Side-chain replacements in a nanobody against Alba

The target was Alba, a DNA/RNA-binding protein from the TACK group of archaea. The site lay across two of its helices and the neighbouring loops, where a hydrophobic patch is bordered by polar and charged side chains.

Target sequence: MTEEKQEKEAAPKEEEKPQPKTPSPSENIVLIGKKPVMNYVVACLTFFNSGAKKVIVKARGRAISRAVDTVELLRRAFVKDVQLQNITIGTEEVTRAEGQKANVSSIEIALVKP

Starting nanobody (VHH): QVQLQESGGGLVQAGGSLRLSCAASGSSISSSVMTWYRQAPGKQREWVATMTSDGELYYASSVEGRFTLSRDNAKNTVYLQMNSLKPEDTAVYYCNLNTNGRFYWGQGTQVTVSS

Structure prediction before any mutation:
């Protein structure tokens, strides 16, 4: 309500009055979990509509497929001029209950608006 | 200038139905992604349903099976048919048009579902 409606808030973010400042890479990360793909697409769009030029989509394990789905839906339907700057795959060590260690696959997809 | 005008909100008893409309001008809905969001008092705006320009349909889990998107390209209007309404569907519903990453919002229409 405050902050004018016409600023076209796509989706709530951290709810701070100011317009987006220069974003940092750590502030423009979308971590893919178990929610529907569209939730993550909306998160990416929120960053871009706030003035971000780069958004990082990250996922581990079974979420990797959803990360790719998120990026491809975003590109195909919403931001057709977005560029895939980099796709990095790797392995992360995670700690499970009682300190058990496991290795999981990971992906990081960097999206840049021209 | 792209403009969106929502209509069709109102008060309805639980179990009832409403059809929301969103008429667009200044951009064609057939080349745009049309999305409905809603915002309940004290809550963050949440995604409800999306129709891509190619006609692909996506629904939030909370509304799938109850809500249906459709469009009439000749009237440049998208519709949200809301059936089996529940009190938790009470919110202001916003239409959104996205063309190549640019968002446009309507003013919103109030839906109130009484128990």
């Amino acid at each position: 309500m405050t902050e004018e409606k016409q600023e076209k808030e796509a989706a709530p973010k951290e709810e701070e009055k100011p317009q987006p400042k220069t974003p940092s890479p750590s502030e423009n990360i979308v971590l893919i979990g178990k929610k529907p793909v569209m939730n993550y697409v909306v998160a990416c769009l929120t960053f871009f509509n706030s003035g971000a030029k780069k958004v990082i989509v990250k996922a581990r394990g079974r979420a990797i497929s959803r990360a790719v789905d998120t990026v491809e839906l975003l590109r195909r339907a919403f931001v057709k001029d977005v560029q895939l700057q980099n796709i990095t795959i790797g392995t992360e060590e995670v700690t499970r209950a009682e300190g058990q260690k496991a290795n999981v696959s990971s992906i990081e997809i960097a999206l840049v608006k021209p | 200038q792209v403009q969106l005008q929502e209509s069709g909100g109102g008060l309805v008893q639980a179990g009832g139905s409403l059809r929301l409309s969103c008429a667009a001008s200044g951009s064609s809905i057939s080349s745009s992604v049309m999305t409905w969001y809603r915002q309940a008092p004290g809550k963050q705006r949440e995604w409800v349903a999306t129709m891509t320009s190619d006609g692909e349909l996506y629904y939030a889990s909370s509304v799938e099976g109850r809500f249906t998107l459709s469009r009439d390209n000749a009237k440049n209007t998208v519709y949200l048919q809301m059936n089996s309404l529940k009190p938790e569907d009470t919110a202001v519903y916003y239409c959104n048009l996205n063309t190549n990453g640019r968002f446009y919002w309507g003013q919103g229409t109030q839906v109130t579902v009484s128990s």

Residues are numbered sequentially along each chain, not by an antibody scheme. All structures and binding outcomes here were computed, not measured.

1. N98I/N100V/F103Q changed three CDR3 residues. Asn98 had rested on the target's Phe78, Asn100 had hydrogen-bonded to its Lys80 backbone, and Phe103 had lain against its Ala10, Leu45 and Asn49. Swapped into the starting design, the set impaired predicted binding. The variant could not be placed reliably on the target. Losing a hydrogen bond and an aromatic ring together may have loosened the loop.

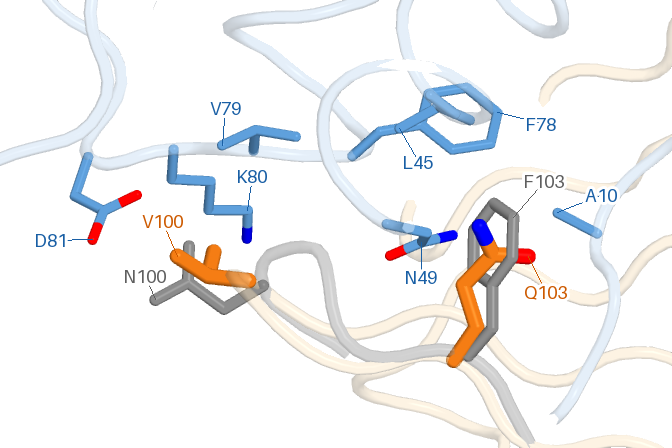
F103Q and N100V laid onto the earlier pose near target Leu45, Asn49 and Lys80, with old side chains gray, new ones orange and target residues blue. Here and below, any dashes link polar atoms that lie close in one sampled model; only those that persist from model to model count as bonds in the text.

2. V33G removed a CDR1 side chain that had touched target Ala77 and Phe78. The predicted effect on binding was negative, and no dependable pose emerged. Glycine probably left this hydrophobic spot uncovered and made the loop more flexible.

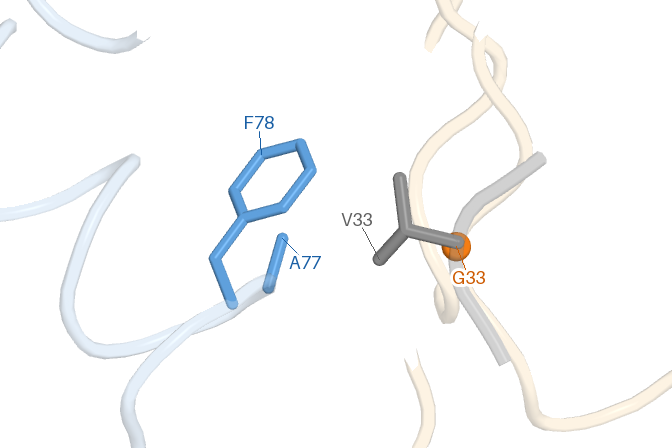
V33G beside target Ala77 and Phe78.

3. S53P/E56R/G101M altered CDR2 and CDR3. Ser53 had grazed the target's Lys80, Glu56 had formed a salt bridge with its Arg76, and Gly101 had shared a backbone hydrogen bond with its Phe78. With these replacements, the binder was predicted to hold the target less firmly. Its position was uncertain. Charge repulsion at 56, crowding at 101 or a stiffened CDR2 could each have contributed.

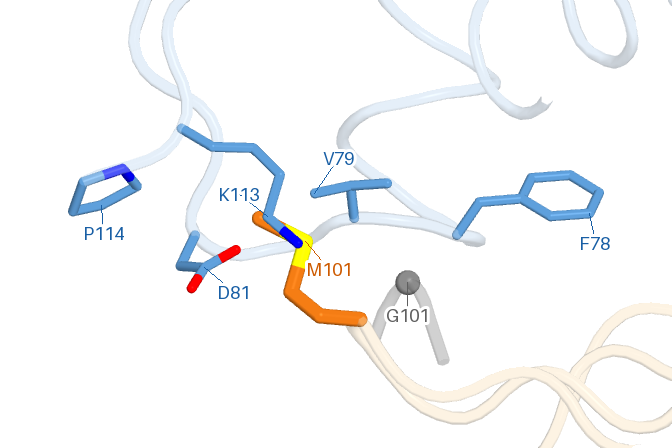
G101M laid onto the earlier pose near target Phe78, Val79, Asp81 and Lys113.

4. V33H/E56A/T99I replaced the valine against target Ala77 and Phe78, the glutamate paired with target Arg76, and a CDR3 threonine that just reached target Phe78. The variant's modelled grip was looser than before, with no trustworthy pose. A larger, polar ring on the hydrophobic patch and the missing negative charge were both plausible causes.

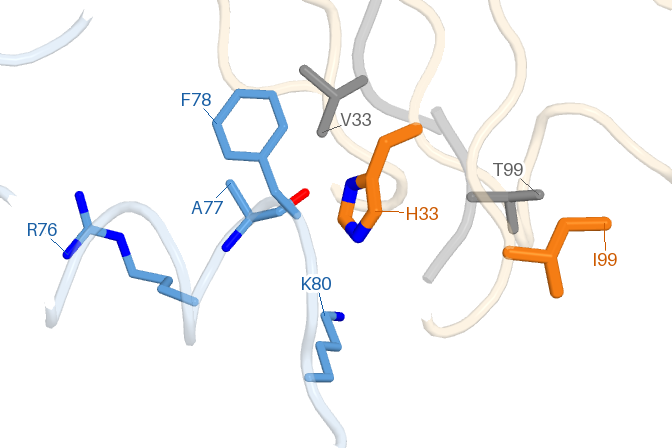
V33H and T99I near target Arg76, Ala77, Phe78 and Lys80.

5. Y58W enlarged the CDR2 ring that had lain across target Met38 and Leu73. It was worth a look because it was predicted to impair binding despite keeping an aromatic side chain. The complex could not be modelled with confidence, but the indole may have been too broad for the space.

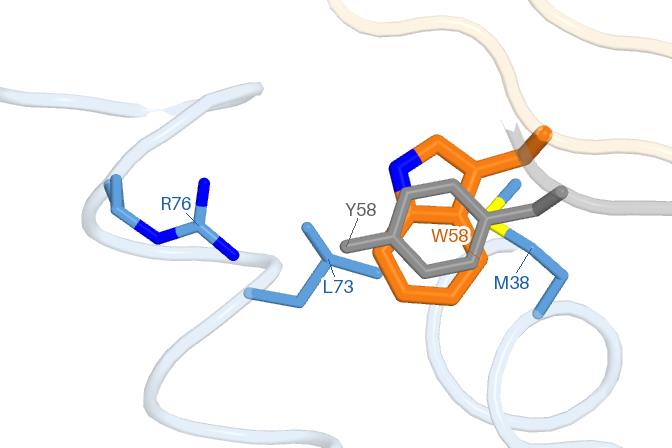
Y58W beside target Met38, Leu73 and Arg76.

6. Y58R exchanged the same tyrosine, on target Met38 and Leu73, for a flexible, charged chain. Swapped into the running best, still the starting design, it weakened predicted binding and left the pose unresolved. Arginine was probably a poor cover for two hydrophobic residues, especially near the target's positive Arg76.

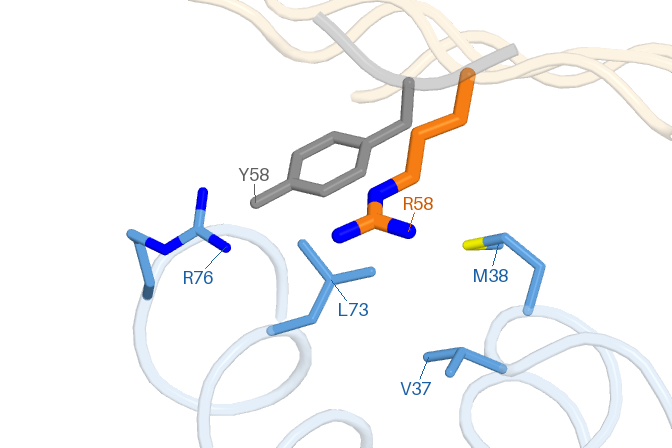
Y58R near target Val37, Met38, Leu73 and Arg76.

7. F103W enlarged the CDR3 ring that had contacted target Ala10, Leu45 and Asn49. The predicted effect on binding was strongly positive, and the variant became the running best. In a shifted pose, Trp103 gave up the target's Ala10 and covered its Leu45, Thr46 and Asn49. The backbones of Trp103 and Gly101 both hydrogen-bonded to target Asn49. The broader ring probably fitted the helix face better and seated the loop for these bonds.

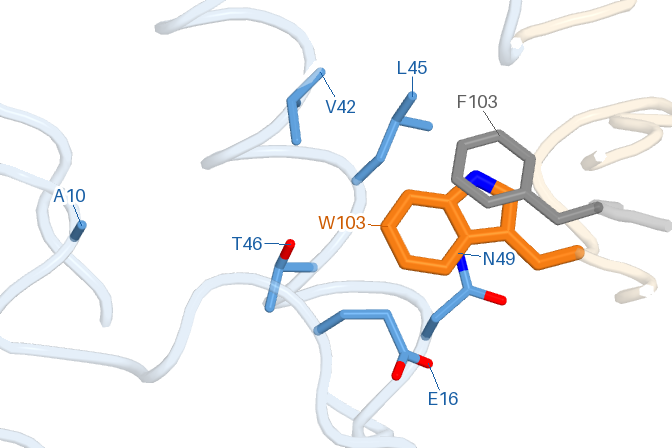
F103W with target Ala10, Val42, Leu45, Thr46 and Asn49.

8. T52I replaced a CDR2 threonine that had touched target Ala77. With it, the binder was predicted to hold the target more firmly, and it was carried forward alongside F103W. The pose adjusted, and Ile52 reached both Ala77 and Phe78 of the target. Isoleucine keeps threonine's branching but is longer and wholly nonpolar, which likely suited this patch.

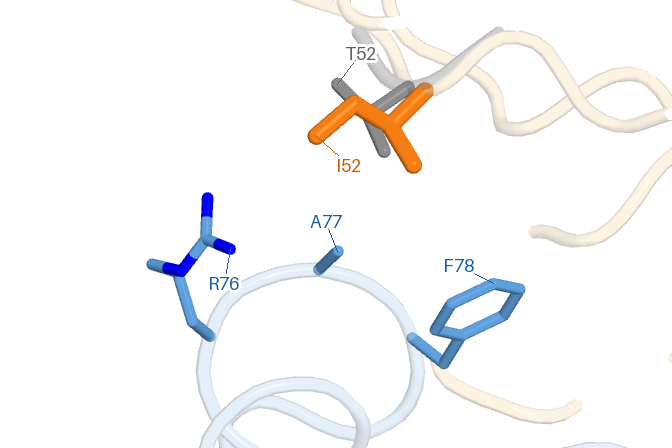
T52I beside target Arg76, Ala77 and Phe78.

9. E56K reversed the charge of the CDR2 residue paired with target Arg76. The variant's predicted grip was far looser than before. Lys56 found no lasting partner, and the binder moved. Its framework Tyr37 left target Val42, while its Asn100 and Gly101 lost hydrogen bonds to target Asp81 and Asn49, respectively. Repulsion from the arginine may have disturbed the wider interface.

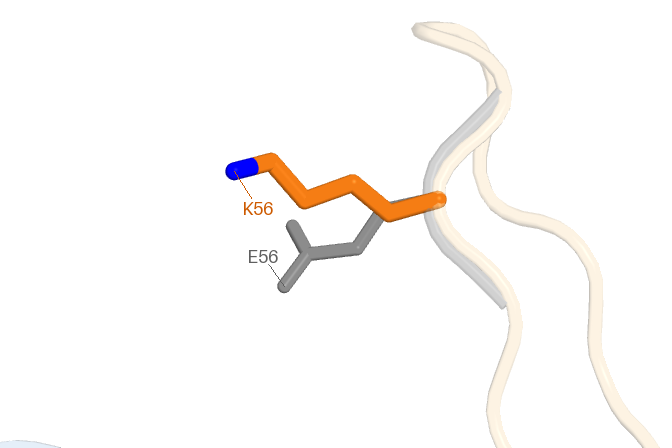
E56K, with the old binder laid onto the new pose and no target residue close enough to be drawn.

10. V33A/T50R/G101I changed three neighbours of the target's Phe78. Val33 had touched it, Thr50 in CDR2 had touched it and target Met38, and Gly101 had hydrogen-bonded to its backbone and to target Asn49. The set was notable for greatly impairing predicted binding. No credible pose was found. A charge on the hydrophobic patch, reduced cover at 33 and bulk at 101 were all possible reasons.

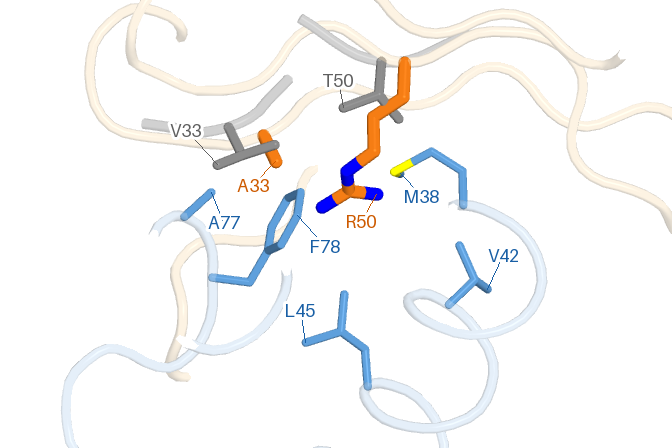
T50R and V33A near target Met38, Val42, Ala77 and Phe78.

11. Y58I put a branched aliphatic chain in place of the ring on target Met38 and Leu73. Swapped into the running best, it reduced predicted binding. Ile58 kept only Leu73. As the pose moved, the binder's Tyr37 and Trp47 left target Val42 and its Thr50 left target Met38, although Val33 gained target Ala77 and Trp47 gained target Pro36. Taken with Y58W and Y58R, this suggested that tyrosine's particular size and shape mattered.

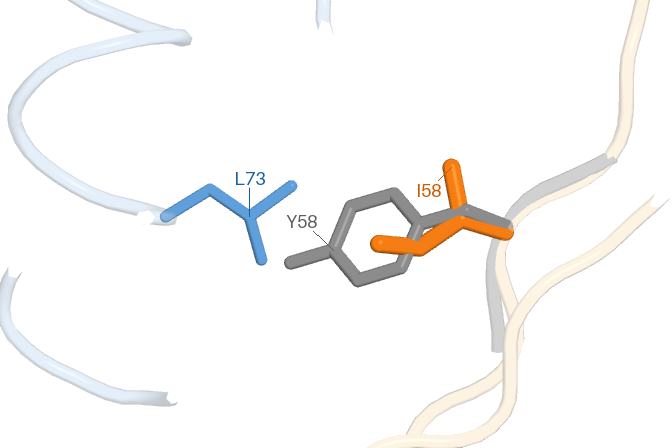
Y58I beside target Leu73, with the old binder laid onto the new pose.

12. E56Q/N100V/W103Q removed the salt bridge to target Arg76, the asparagine bonded to target Lys80 and Asp81, and the indole on target Leu45, Thr46 and Asn49. The predicted effect on binding was strongly negative, and the binder's placement was doubtful. With three anchors changed at once, their separate costs could not be distinguished.

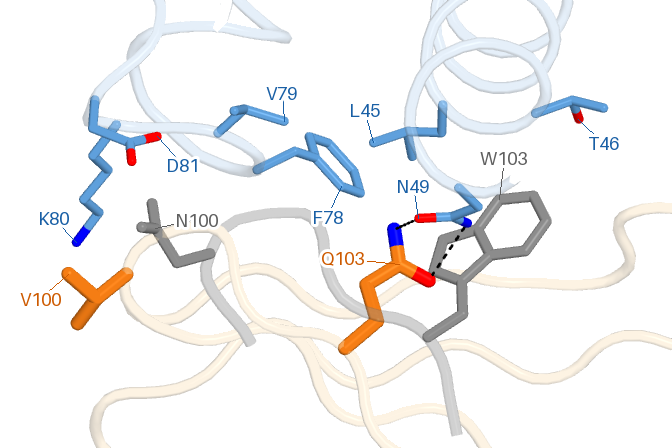
W103Q and N100V near target Leu45, Thr46, Asn49, Lys80 and Asp81.

13. N100F changed only the CDR3 asparagine that had hydrogen-bonded to the target's Lys80 backbone and Asp81. With it, the binder was predicted to hold the target much less firmly, and no reliable pose was obtained. A phenyl ring cannot make those bonds and was probably ill suited to this charged loop.

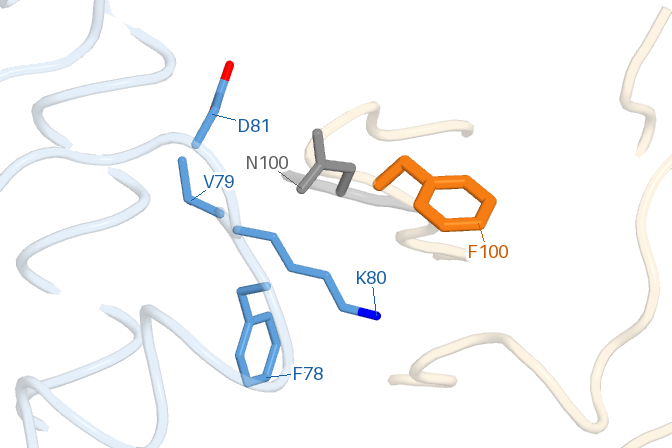
N100F near target Phe78, Val79, Lys80 and Asp81.

14. T50Y/G101L/W103T enlarged two residues and shrank a third. Thr50 had contacted target Met38 and Phe78, Gly101 had bonded to target Asn49 and Phe78, and Trp103 had covered target Leu45, Thr46 and Asn49. The variant's modelled grip was far looser than before. In the shifted complex, Tyr50 kept only target Met38, Leu101 merely brushed target Lys113, and Thr103 offered just a hydrogen bond to target Asn49. The binder's Trp47, Ile52 and Tyr58 also lost hydrophobic contacts. New contacts from Trp47 to target Asn39 and from Val33 to target Ala77 apparently did not compensate.

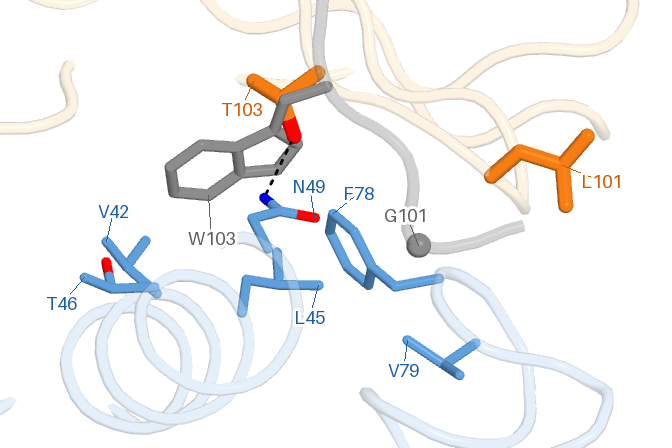
W103T and G101L near target Val42, Leu45, Thr46, Asn49 and Phe78.

15. S32N/T50V/L57T replaced Thr50, on target Met38 and Phe78, along with Ser32 in CDR1 and Leu57 in CDR2, neither of which had a steady partner. The set merited attention because it improved predicted binding, and all three joined the running best. Val50 kept the threonine's contacts, while Asn32 and Thr57 made no lasting ones. The pose shifted, adding hydrogen bonds from Trp47 to target Asn39, from Asn98 to the target's Phe78 backbone, and from the Asn100 backbone to target Lys113. The Glu56 salt bridge and Tyr37's contact with target Val42 were lost. A methyl in place of a hydroxyl may have suited the patch, but no variant isolated T50V.

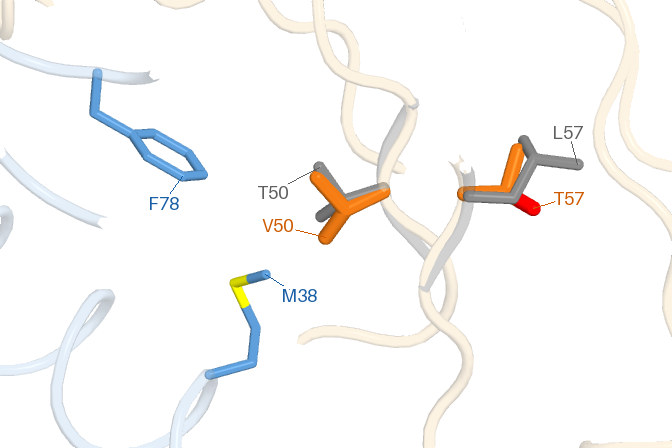
T50V and L57T, with the old binder laid onto the new pose and target Met38 and Phe78 shown.

16. N98L replaced the CDR3 amide that now both leaned on target Phe78 and hydrogen-bonded to its backbone. Swapped into the running best, it sharply impaired predicted binding. Leu98 only skimmed target Leu45, and in the altered pose the binder's Asn100 lost its bonds to target Lys80, Asp81 and Lys113. The amide had probably helped hold CDR3 in register, which a similarly sized hydrocarbon could not do.

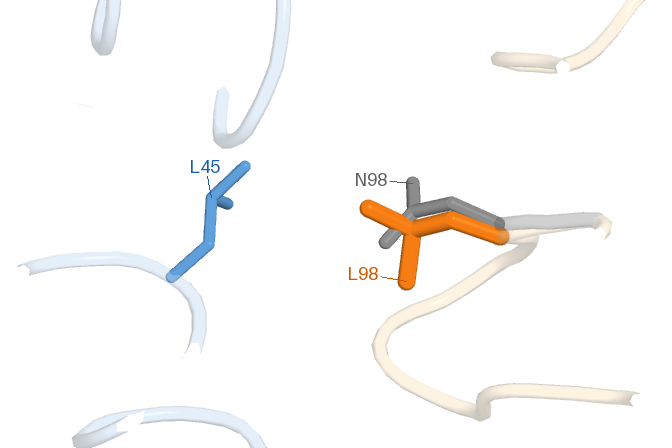
N98L beside target Leu45, with the old binder laid onto the new pose.

17. W103S cut back the indole lying on target Leu45, Thr46 and Asn49. The predicted effect on binding was strongly negative. The binder took a different pose, in which Ser103 touched only target Asn49 and hydrogen-bonded to its backbone. One small polar contact was evidently no substitute for broad cover of the helix.

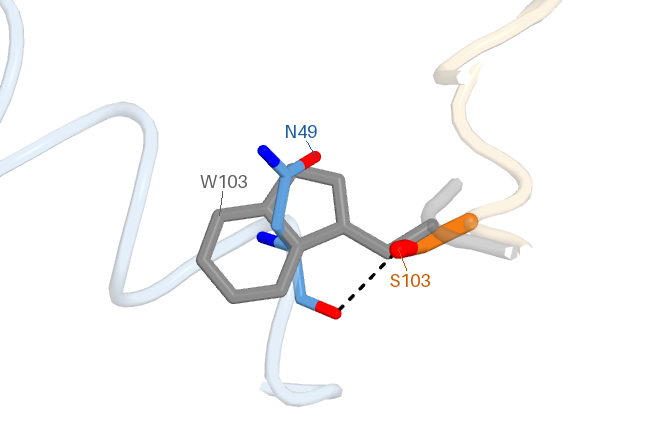
W103S beside target Asn49, with the old binder laid onto the new pose.

18. V50T/R102N/W103F restored two starting residues and replaced Arg102, a CDR3 residue at the fringe of target Asn49. Val50 had contacted target Met38 and Phe78, and Trp103 had spanned target Leu45, Thr46 and Asn49. With these replacements, the binder was predicted to hold the target far less firmly. Thr50 and Asn102 made much the same contacts as their predecessors, but Phe103 missed target Thr46. The binder's Trp47 lost its bond to target Asn39, and its Asn98 left target Phe78. The smaller ring probably contributed, given the result of F103W alone.

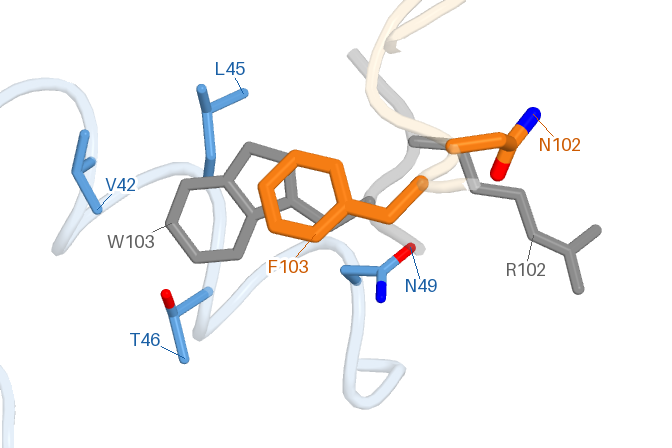
W103F and R102N near target Val42, Leu45, Thr46 and Asn49.

The best design overall was variant 15, which carried S32N/T50V/T52I/L57T/F103W. Its interface was modelled with confidence, and its predicted binding was far better than that of the starting nanobody.

Final sequence: QVQLQESGGGLVQAGGSLRLSCAASGSSISSNVMTWYRQAPGKQREWVAVMISDGETYYASSVEGRFTLSRDNAKNTVYLQMNSLKPEDTAVYYCNLNTNGRWYWGQGTQVTVSS

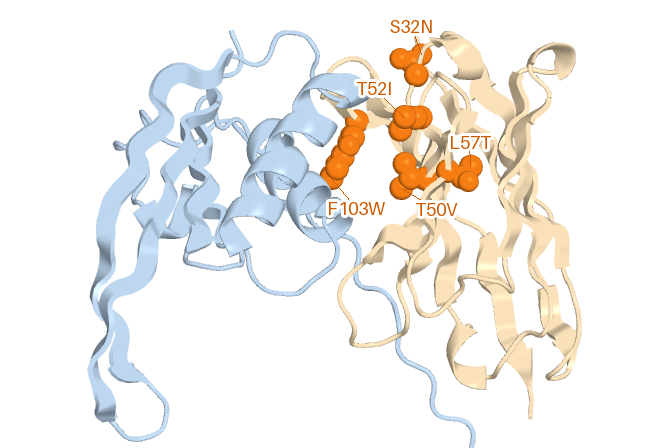
The whole final complex, with the target pale blue, the binder pale orange and the side chains that differ from the start as orange spheres.

The predictions favored closely fitted hydrophobic cover on the target's two helices. On the binder, this meant tryptophan at 103 over target Leu45, Thr46 and Asn49, and tyrosine at 58 across target Met38 and Leu73. Framework Trp47, which was never varied, lay on target Met38 and Val42. Around target Phe78, the preferred side chains were branched and nonpolar: Val33, Ile52 and, less certainly, Val50.

Where the target offered backbone and polar groups, the predictions favored asparagines at binder positions 98 and 100. Gly101 supplied backbone hydrogen bonds, though it was only ever replaced in combination. The models argued against hydrophobic replacements for either asparagine, a smaller side chain at 103, removal of the side chain at 33, and tryptophan, arginine or isoleucine at 58. They also disfavored a positive charge at 56, near target Arg76, even though the final design did without that salt bridge.